The starting design was a nanobody of 119 residues that sat against a bacterial rhodanese domain-containing protein, meeting it mainly through CDR1 and CDR2. All structures and binding effects described here were inferred by computation, and none was observed in an experiment.

The target sequence was: MKKHNPGFEQLCEAARQNVHEVSVRQVKEMMDKGTIPLVLDVREESEFQKDHIPGAKHLGRGVLERDIETVVPDKATPLVLYCGGGYRSALAAESIQKMGYTNVLSMDGGYRGWNEANYPLVKE

The starting nanobody was: EVQLVESGGGLVQPGGSLRLSCAASGFNFEKKEMSWVRQAPGKGLEWVATILGLFDFTDYVDSVKGRFTISRDNAKKSLYLQMNSLRAEDTAVYYCAKGSSDYESSESRGQGTLVTVSS

Backbone model:
């Protein structure tokens, strides 16, 4: 169980109230059925380069709002955002919803949940 | 605090039907993945069905496909499981669960409702 600083925890728990969430297991099920939406890894570049969910595109949280309209110009595109555990991706999802992205899920459990379930990862 | 209260269990003959309900509070129900899980006597928890808050997506364990239907009513903050063509092996305590594989944690599910399928 990862402990967070109180202000960060409060901010992220508030964001989680405003975003749609999906479990690690259901994202894996979408992958297995061939129906997985576009997956964005919003972690830092060094985290992505170490390994990441197969098929994920990197778009780090630090540049997300600046670059997402170039990377995903259709704002109706189904998206799954993930980070390490689900906090950074909840903030990211909340932010791009304000930009008009309407089909955004934040994956609860993130990279850590995916890895703990022994689901596949790809390396750079 | 998250609260989940299951109801609708009971004794039913093989081939019969039951409809389970789960009343949810303490979170934005409409935005969360919700699941039914069950525990047969002497066995571990088995995931049964999941419904997302977005994408109009449902999923079921193979053993219940075509017999069980998960649904939700966001205005009532309620989750449902329609169980048809019940079999003895469906006998279990059924739990409503919020979110992912955390349903193995007692904090992520209710206290359950017993379904007994017996002649």
């Amino acid at each position: 169980m990862k402990k967070h600083n109180p202000g960060f925890e409060q901010l992220c728990e508030a964001a989680r109230q405003n975003v749609h969430e999906v479990s690690v297991r259901q994202v894996k099920e979408m992958m297995d059925k061939g129906t997985i939406p576009l997956v964005l890894d919003v972690r830092e570049e060094s985290e992505f380069q170490k390994d990441h969910i197969p098929g994920a595109k990197h778009l780090g949280r630090g540049v997300l709002e600046r670059d997402i309209e170039t990377v995903v110009p259709d704002k109706a595109t189904p998206l799954v955002l993930y980070c390490g555990g689900g906090y950074r991706s909840a903030l990211a999802a909340e932010s791009i919803q304000k930009m008009g992205y309407t089909n955004v899920l934040s994956m609860d459990g993130g990279y850590r949940g995916w890895n703990e379930a022994n689901y596949p990862l790809v390396k750079e | 605090e998250v609260q989940l209260v299951e109801s609708g269990g009971g004794l039913v003959q093989p081939g019969g039907s039951l409809r389970l309900s789960c009343a949810a509070s303490g979170f934005n129900f409409e935005k969360k993945e919700m699941s039914w899980v069950r525990q047969a006597p002497g066995k571990g928890l088995e995931w049964v069905a999941t419904i997302l808050g977005l994408f109009d997506f449902t999923d079921y364990v193979d053993s219940v496909k075509g017999r069980f239907t998960i649904s939700r009513d966001n205005a009532k903050k309620s989750l449902y499981l329609q169980m048809n063509s019940l079999r003895a092996e469906d006998t279990a305590v059924y739990y409503c669960a919020k979110g992912s594989s955390d349903y193995e944690s007692s904090e992520s599910r209710g206290q359950g409702t017993l379904v007994t399928v017996s002649s």

Residues are numbered sequentially along each chain, without an antibody scheme. In CDR1, the binder's Asn28, Lys31, Lys32 and Glu33 followed the target from Arg16 to Ser23, where a helix gave way to a loop and then a strand. In CDR2, Leu52 and Phe57 lay against the target helix carrying Gln26 and Met30, while Leu54 and Phe55 covered a patch around target Asn103 and Leu105. Each mutant was compared with the parent sequence, meaning the best design up to that point, and every change was in the binder.

Lys31Thr, in CDR1, was predicted to be tolerated, with no clear gain or loss. Lysine had rested against target Asn18, Val19 and His20. Threonine gave up Asn18 but added a hydrogen bond to the Val19 backbone, and the main-chain bond to target Glu21 survived. The trade seemed about even, and the parent sequence kept its lysine.

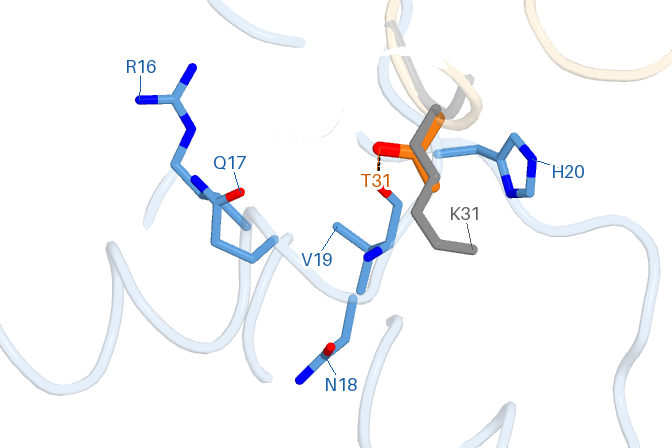
Lys31Thr is shown with the old side chain in gray, the new one in orange and target residues Arg16 to His20 in blue. The close-ups each come from a single predicted structure, whose polar contacts are dashed; a bond that most other predictions lack is treated as absent in the text.

With Asn28Leu, also in CDR1, the modelled interface deteriorated. Asparagine had made a hydrogen bond to the backbone of target Gln17, whereas leucine, similar in size but without a polar group, only grazed Gln17 and Asn18. Binder Lys31 picked up a bond to the target's Asn18 backbone, apparently too little to compensate.

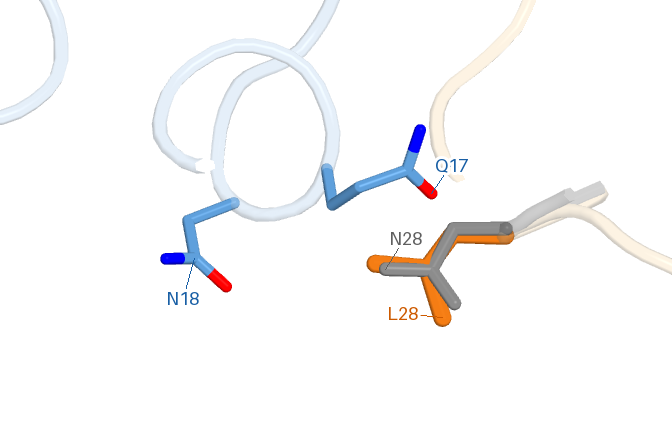
Asn28Leu is shown beside target Gln17 and Asn18.

Phe57Leu in CDR2, paired with Ser106Phe in CDR3, was predicted to be damaging. Phe57 had leaned on target Met30, while Ser106 had no consistent partner. The mutant could not be placed reliably on the target, so there were no new contacts to explain the result, and the blame could not be divided between the changes.

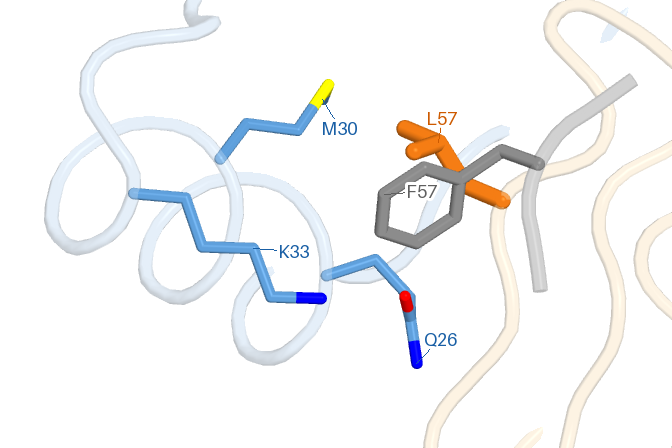
Phe57Leu is shown with target Gln26, Met30 and Lys33.

When Lys31Val came together with Leu52Arg, the modelled interface deteriorated sharply. Lys31 had lain along the target loop, and Leu52 had touched target Val22 and Gln26. No trustworthy arrangement emerged for the mutant. A long, charged arginine may have been hard to accommodate beside a valine on the target, although neither change was tested alone.

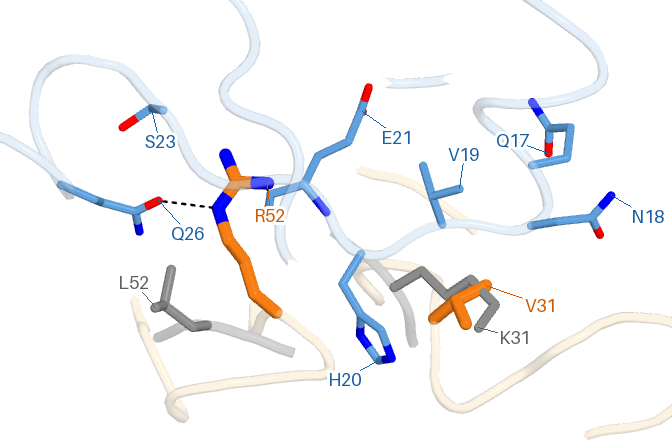
Lys31Val and Leu52Arg are shown with target Gln17 to Glu21, Ser23 and Gln26.

Phe57Tyr was predicted to be advantageous. The aromatic ring still lay against target Met30, and the residue now also touched target Gln26 and formed a hydrogen bond with it. Tyrosine differs from phenylalanine only by a hydroxyl, so the likely benefit was a polar contact added without sacrificing the nonpolar one. This mutant became the parent sequence.

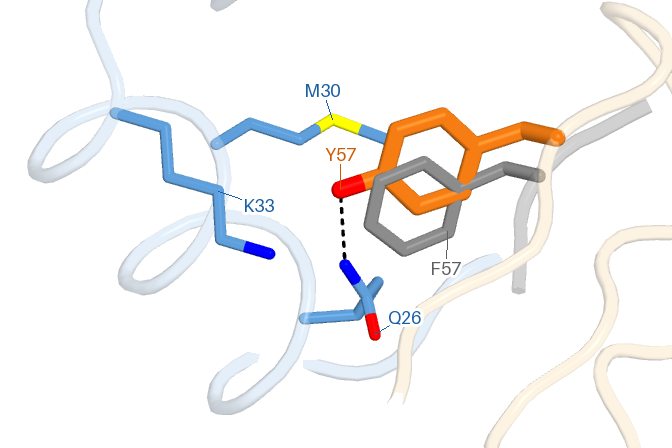
Phe57Tyr is shown with target Gln26, Met30 and Lys33.

With Lys32Arg in CDR1, the modelled interface improved. Like lysine, arginine formed a salt bridge with target Glu21 and hydrogen bonds to the backbone of target Arg16 and Val19. It came close to the positive charge of Arg16, but binder Lys98 no longer did, and binder Asn28 gained a bond to the Arg16 backbone. Arginine's broad guanidinium group may have served these several acceptors more comfortably. The change was carried forward alongside Tyr57.

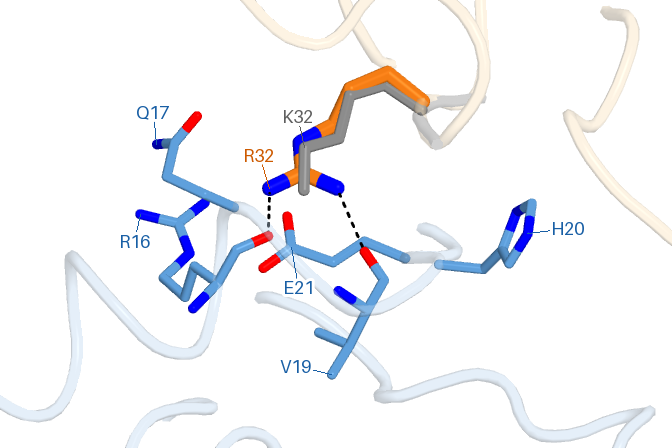
Lys32Arg is shown with target Arg16, Gln17, Val19, His20 and Glu21.

Tyr57Leu was predicted to be severely damaging. Leucine still reached target Met30, but lost both the hydrogen bond and the close fit with Gln26. Over in CDR1, binder Asn28 also lost contacts with target Arg16 and Gln17. Simply covering the methionine with a hydrophobic side chain appeared to be insufficient.

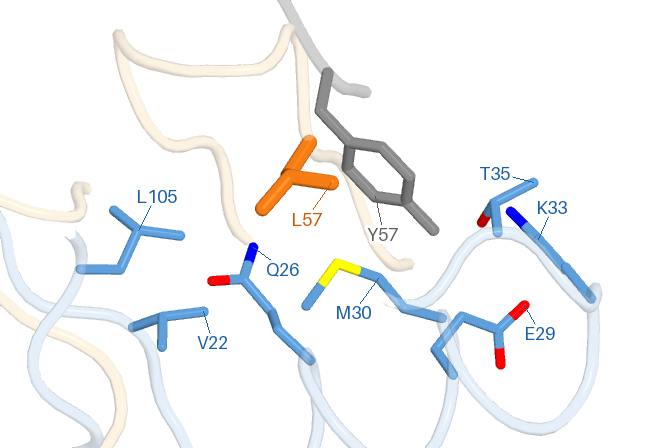
Tyr57Leu is shown among target residues including Gln26, Glu29, Met30 and Lys33.

Under Tyr57Phe, which restored the starting residue, the modelled interface deteriorated. The ring stayed on target Met30, but the Gln26 contacts disappeared, and binder Asn28 again loosened from target Arg16 and Gln17. The cost was smaller than with leucine, suggesting that the ring and the hydroxyl each contributed.

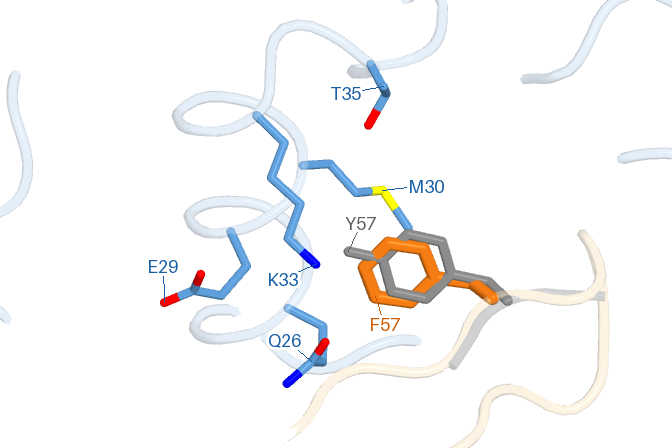
Tyr57Phe is shown with target Gln26, Glu29, Met30, Lys33 and Thr35.

Phe55Ile, in CDR2, was predicted to be highly damaging. Phenylalanine had spanned target Pro37, Pro78, Asn103 and Leu105, of which isoleucine retained only Leu105. Binder Leu52 gained contact with target Met30, while binder Asn28 lost some of its hold. Isoleucine branches right beside the backbone, and that shape may have kept it from reaching across this largely nonpolar patch.

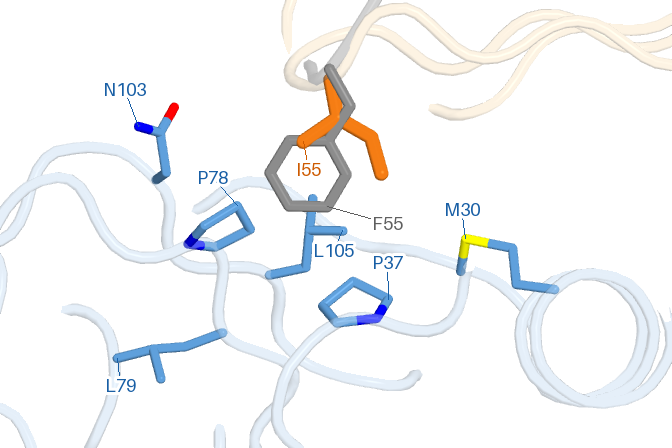
Phe55Ile is shown among target residues including Pro37, Pro78, Asn103 and Leu105.

Lys31His made the modelled interface deteriorate. Histidine kept the contacts with target Asn18 through Glu21 and even added a hydrogen bond to the Gln17 backbone, while binder Asn28 lost its bond to target Arg16. This exchange did not clearly account for the outcome.

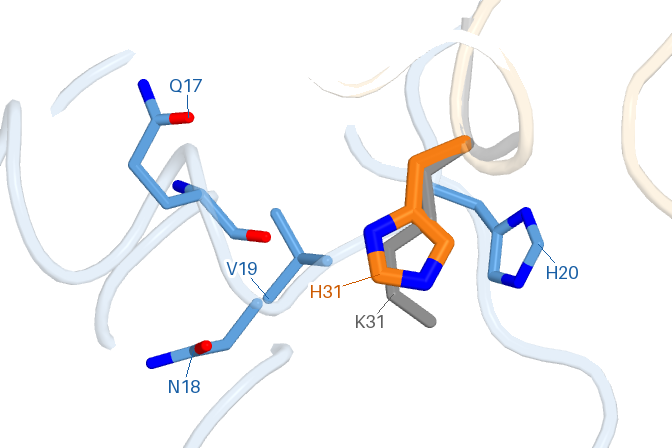
Lys31His is shown beside target Gln17, Asn18, Val19 and His20.

Glu33Phe, in CDR1, was predicted to be very damaging. Glutamate had made hydrogen bonds to both the side chain and the backbone of target Ser23, and the mutant had no dependable placement. A phenyl ring cannot make those bonds, so their loss, perhaps together with the added bulk, was a plausible cause.

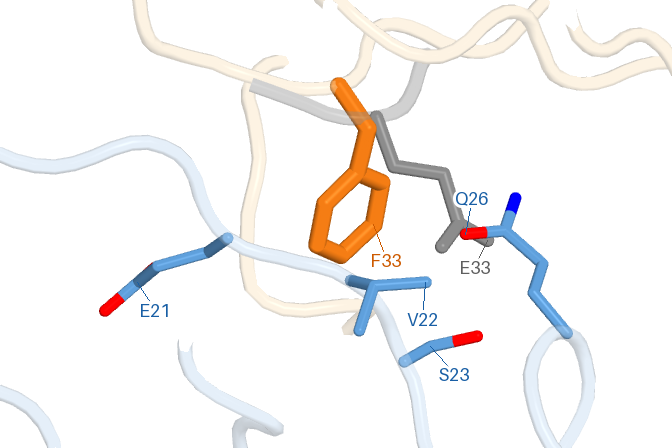
Glu33Phe is shown with target Glu21, Val22, Ser23 and Gln26.

With Glu33Asn and Tyr57His combined, the modelled interface deteriorated greatly. The parent residues had bonded to target Ser23 and Gln26, respectively. Both replacements could still form hydrogen bonds in principle, yet the position of the binder became uncertain. Their shorter reach may have mattered, but the two effects could not be separated.

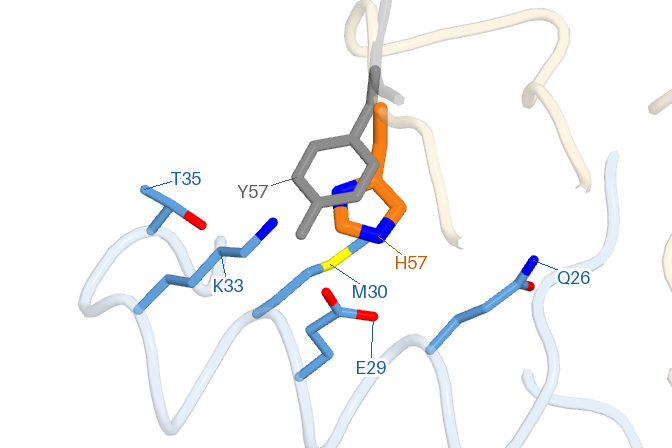
Tyr57His is shown with target Gln26, Glu29, Met30, Lys33 and Thr35.

Gly53Tyr with Tyr57Ala, both in CDR2, was predicted to be strongly damaging. Gly53 had only brushed target His20, while Tyr57 had engaged Gln26 and Met30, and the mutant gave no reliable complex to inspect. Losing the ring at position 57 probably hurt, judging from the leucine mutant. Whether a bulky residue at 53 added to the harm remained open.

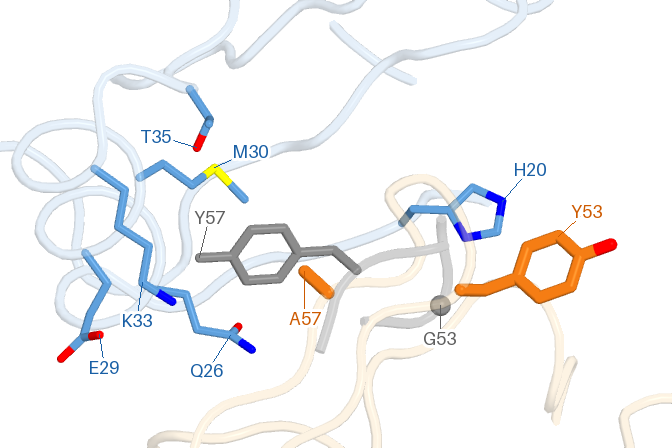
Gly53Tyr and Tyr57Ala are shown among target residues including His20, Gln26 and Met30.

After Arg32Asn, the modelled interface deteriorated steeply. The short, neutral asparagine scarcely reached target Glu21, and the salt bridge vanished along with the bonds to the Arg16 and Val19 backbone. Binder Asn28 lost contacts as well. Length and positive charge, which lysine and arginine share, seemed to be what this site required.

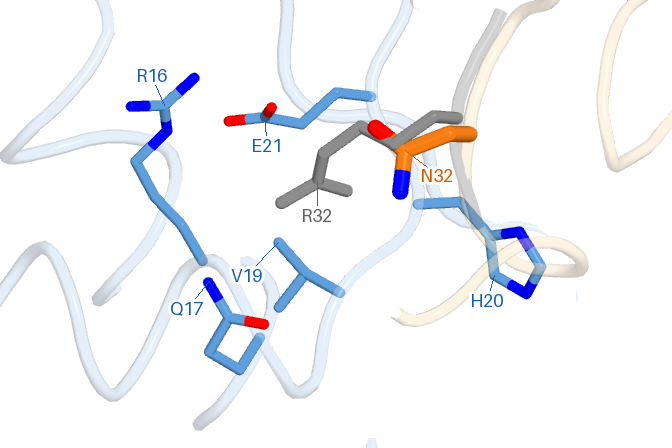
Arg32Asn is shown with target Arg16, Gln17, Val19, His20 and Glu21.

Leu52Trp was predicted to be severely damaging. Leucine had nestled against target Val22, and with tryptophan the binder found no convincing position. Since tryptophan is also hydrophobic, size was the likelier problem, a reading consistent with the earlier mutant that carried arginine here.

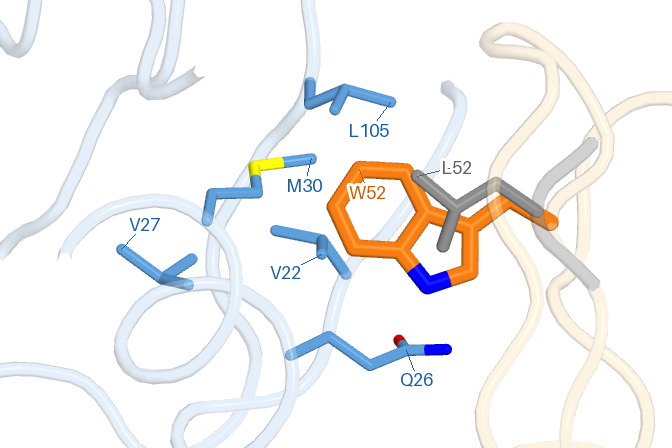
Leu52Trp is shown with target Val22, Gln26, Val27, Met30 and Leu105.

Gly53Ser together with Phe55Leu was predicted to be advantageous. Where glycine had hardly met target His20, serine lay against it and formed a hydrogen bond. Leucine let go of target Pro37 but, unlike isoleucine, kept Pro78 and Asn103 as well as Leu105. Binder Leu52 also gained contact with target Gln26. The new bond may have helped while leucine preserved most of the patch, though neither change could be credited alone. Both entered the parent sequence.

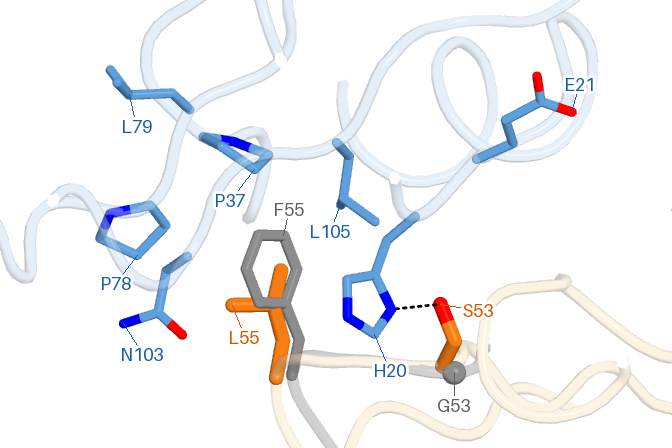
Gly53Ser and Phe55Leu are shown among target residues including His20, Pro37, Pro78, Asn103 and Leu105.

The best design overall thus carried Lys32Arg, Gly53Ser, Phe55Leu and Phe57Tyr. Its interface was modelled with confidence and was greatly improved over that of the start.

Its sequence was: EVQLVESGGGLVQPGGSLRLSCAASGFNFEKREMSWVRQAPGKGLEWVATILSLLDYTDYVDSVKGRFTISRDNAKKSLYLQMNSLRAEDTAVYYCAKGSSDYESSESRGQGTLVTVSS

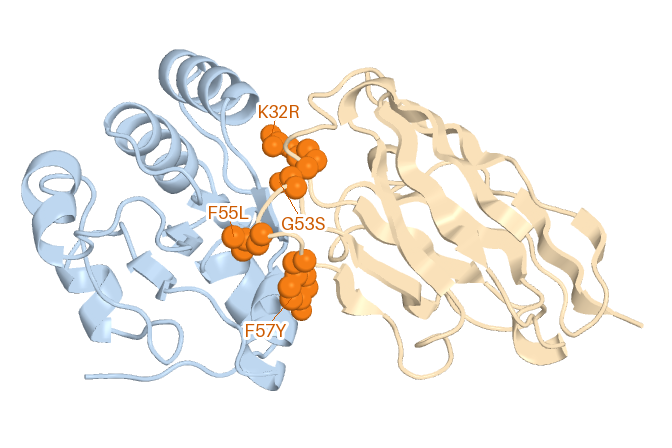
The whole final complex is shown with the target in pale blue, the binder in pale orange and the side chains that differ from the start as orange spheres.

For this target, the predictions favored a polar CDR1 that could bond to exposed backbone. That meant asparagine over leucine at binder position 28, a long cation at 32 to reach target Glu21, preferably arginine, and glutamate at 33 facing target Ser23. Position 31 accepted lysine or threonine. In CDR2, they favored closely fitted side chains: leucine at 52 against target Val22, tyrosine at 57 across target Gln26 and Met30, and the pairing of serine at 53 beside target His20 with leucine at 55 on the patch around target Leu105. They argued against histidine at 31, a short neutral residue at 32, bulky rings at 33 or 52, isoleucine at 55, and giving up either the ring or the hydroxyl at 57.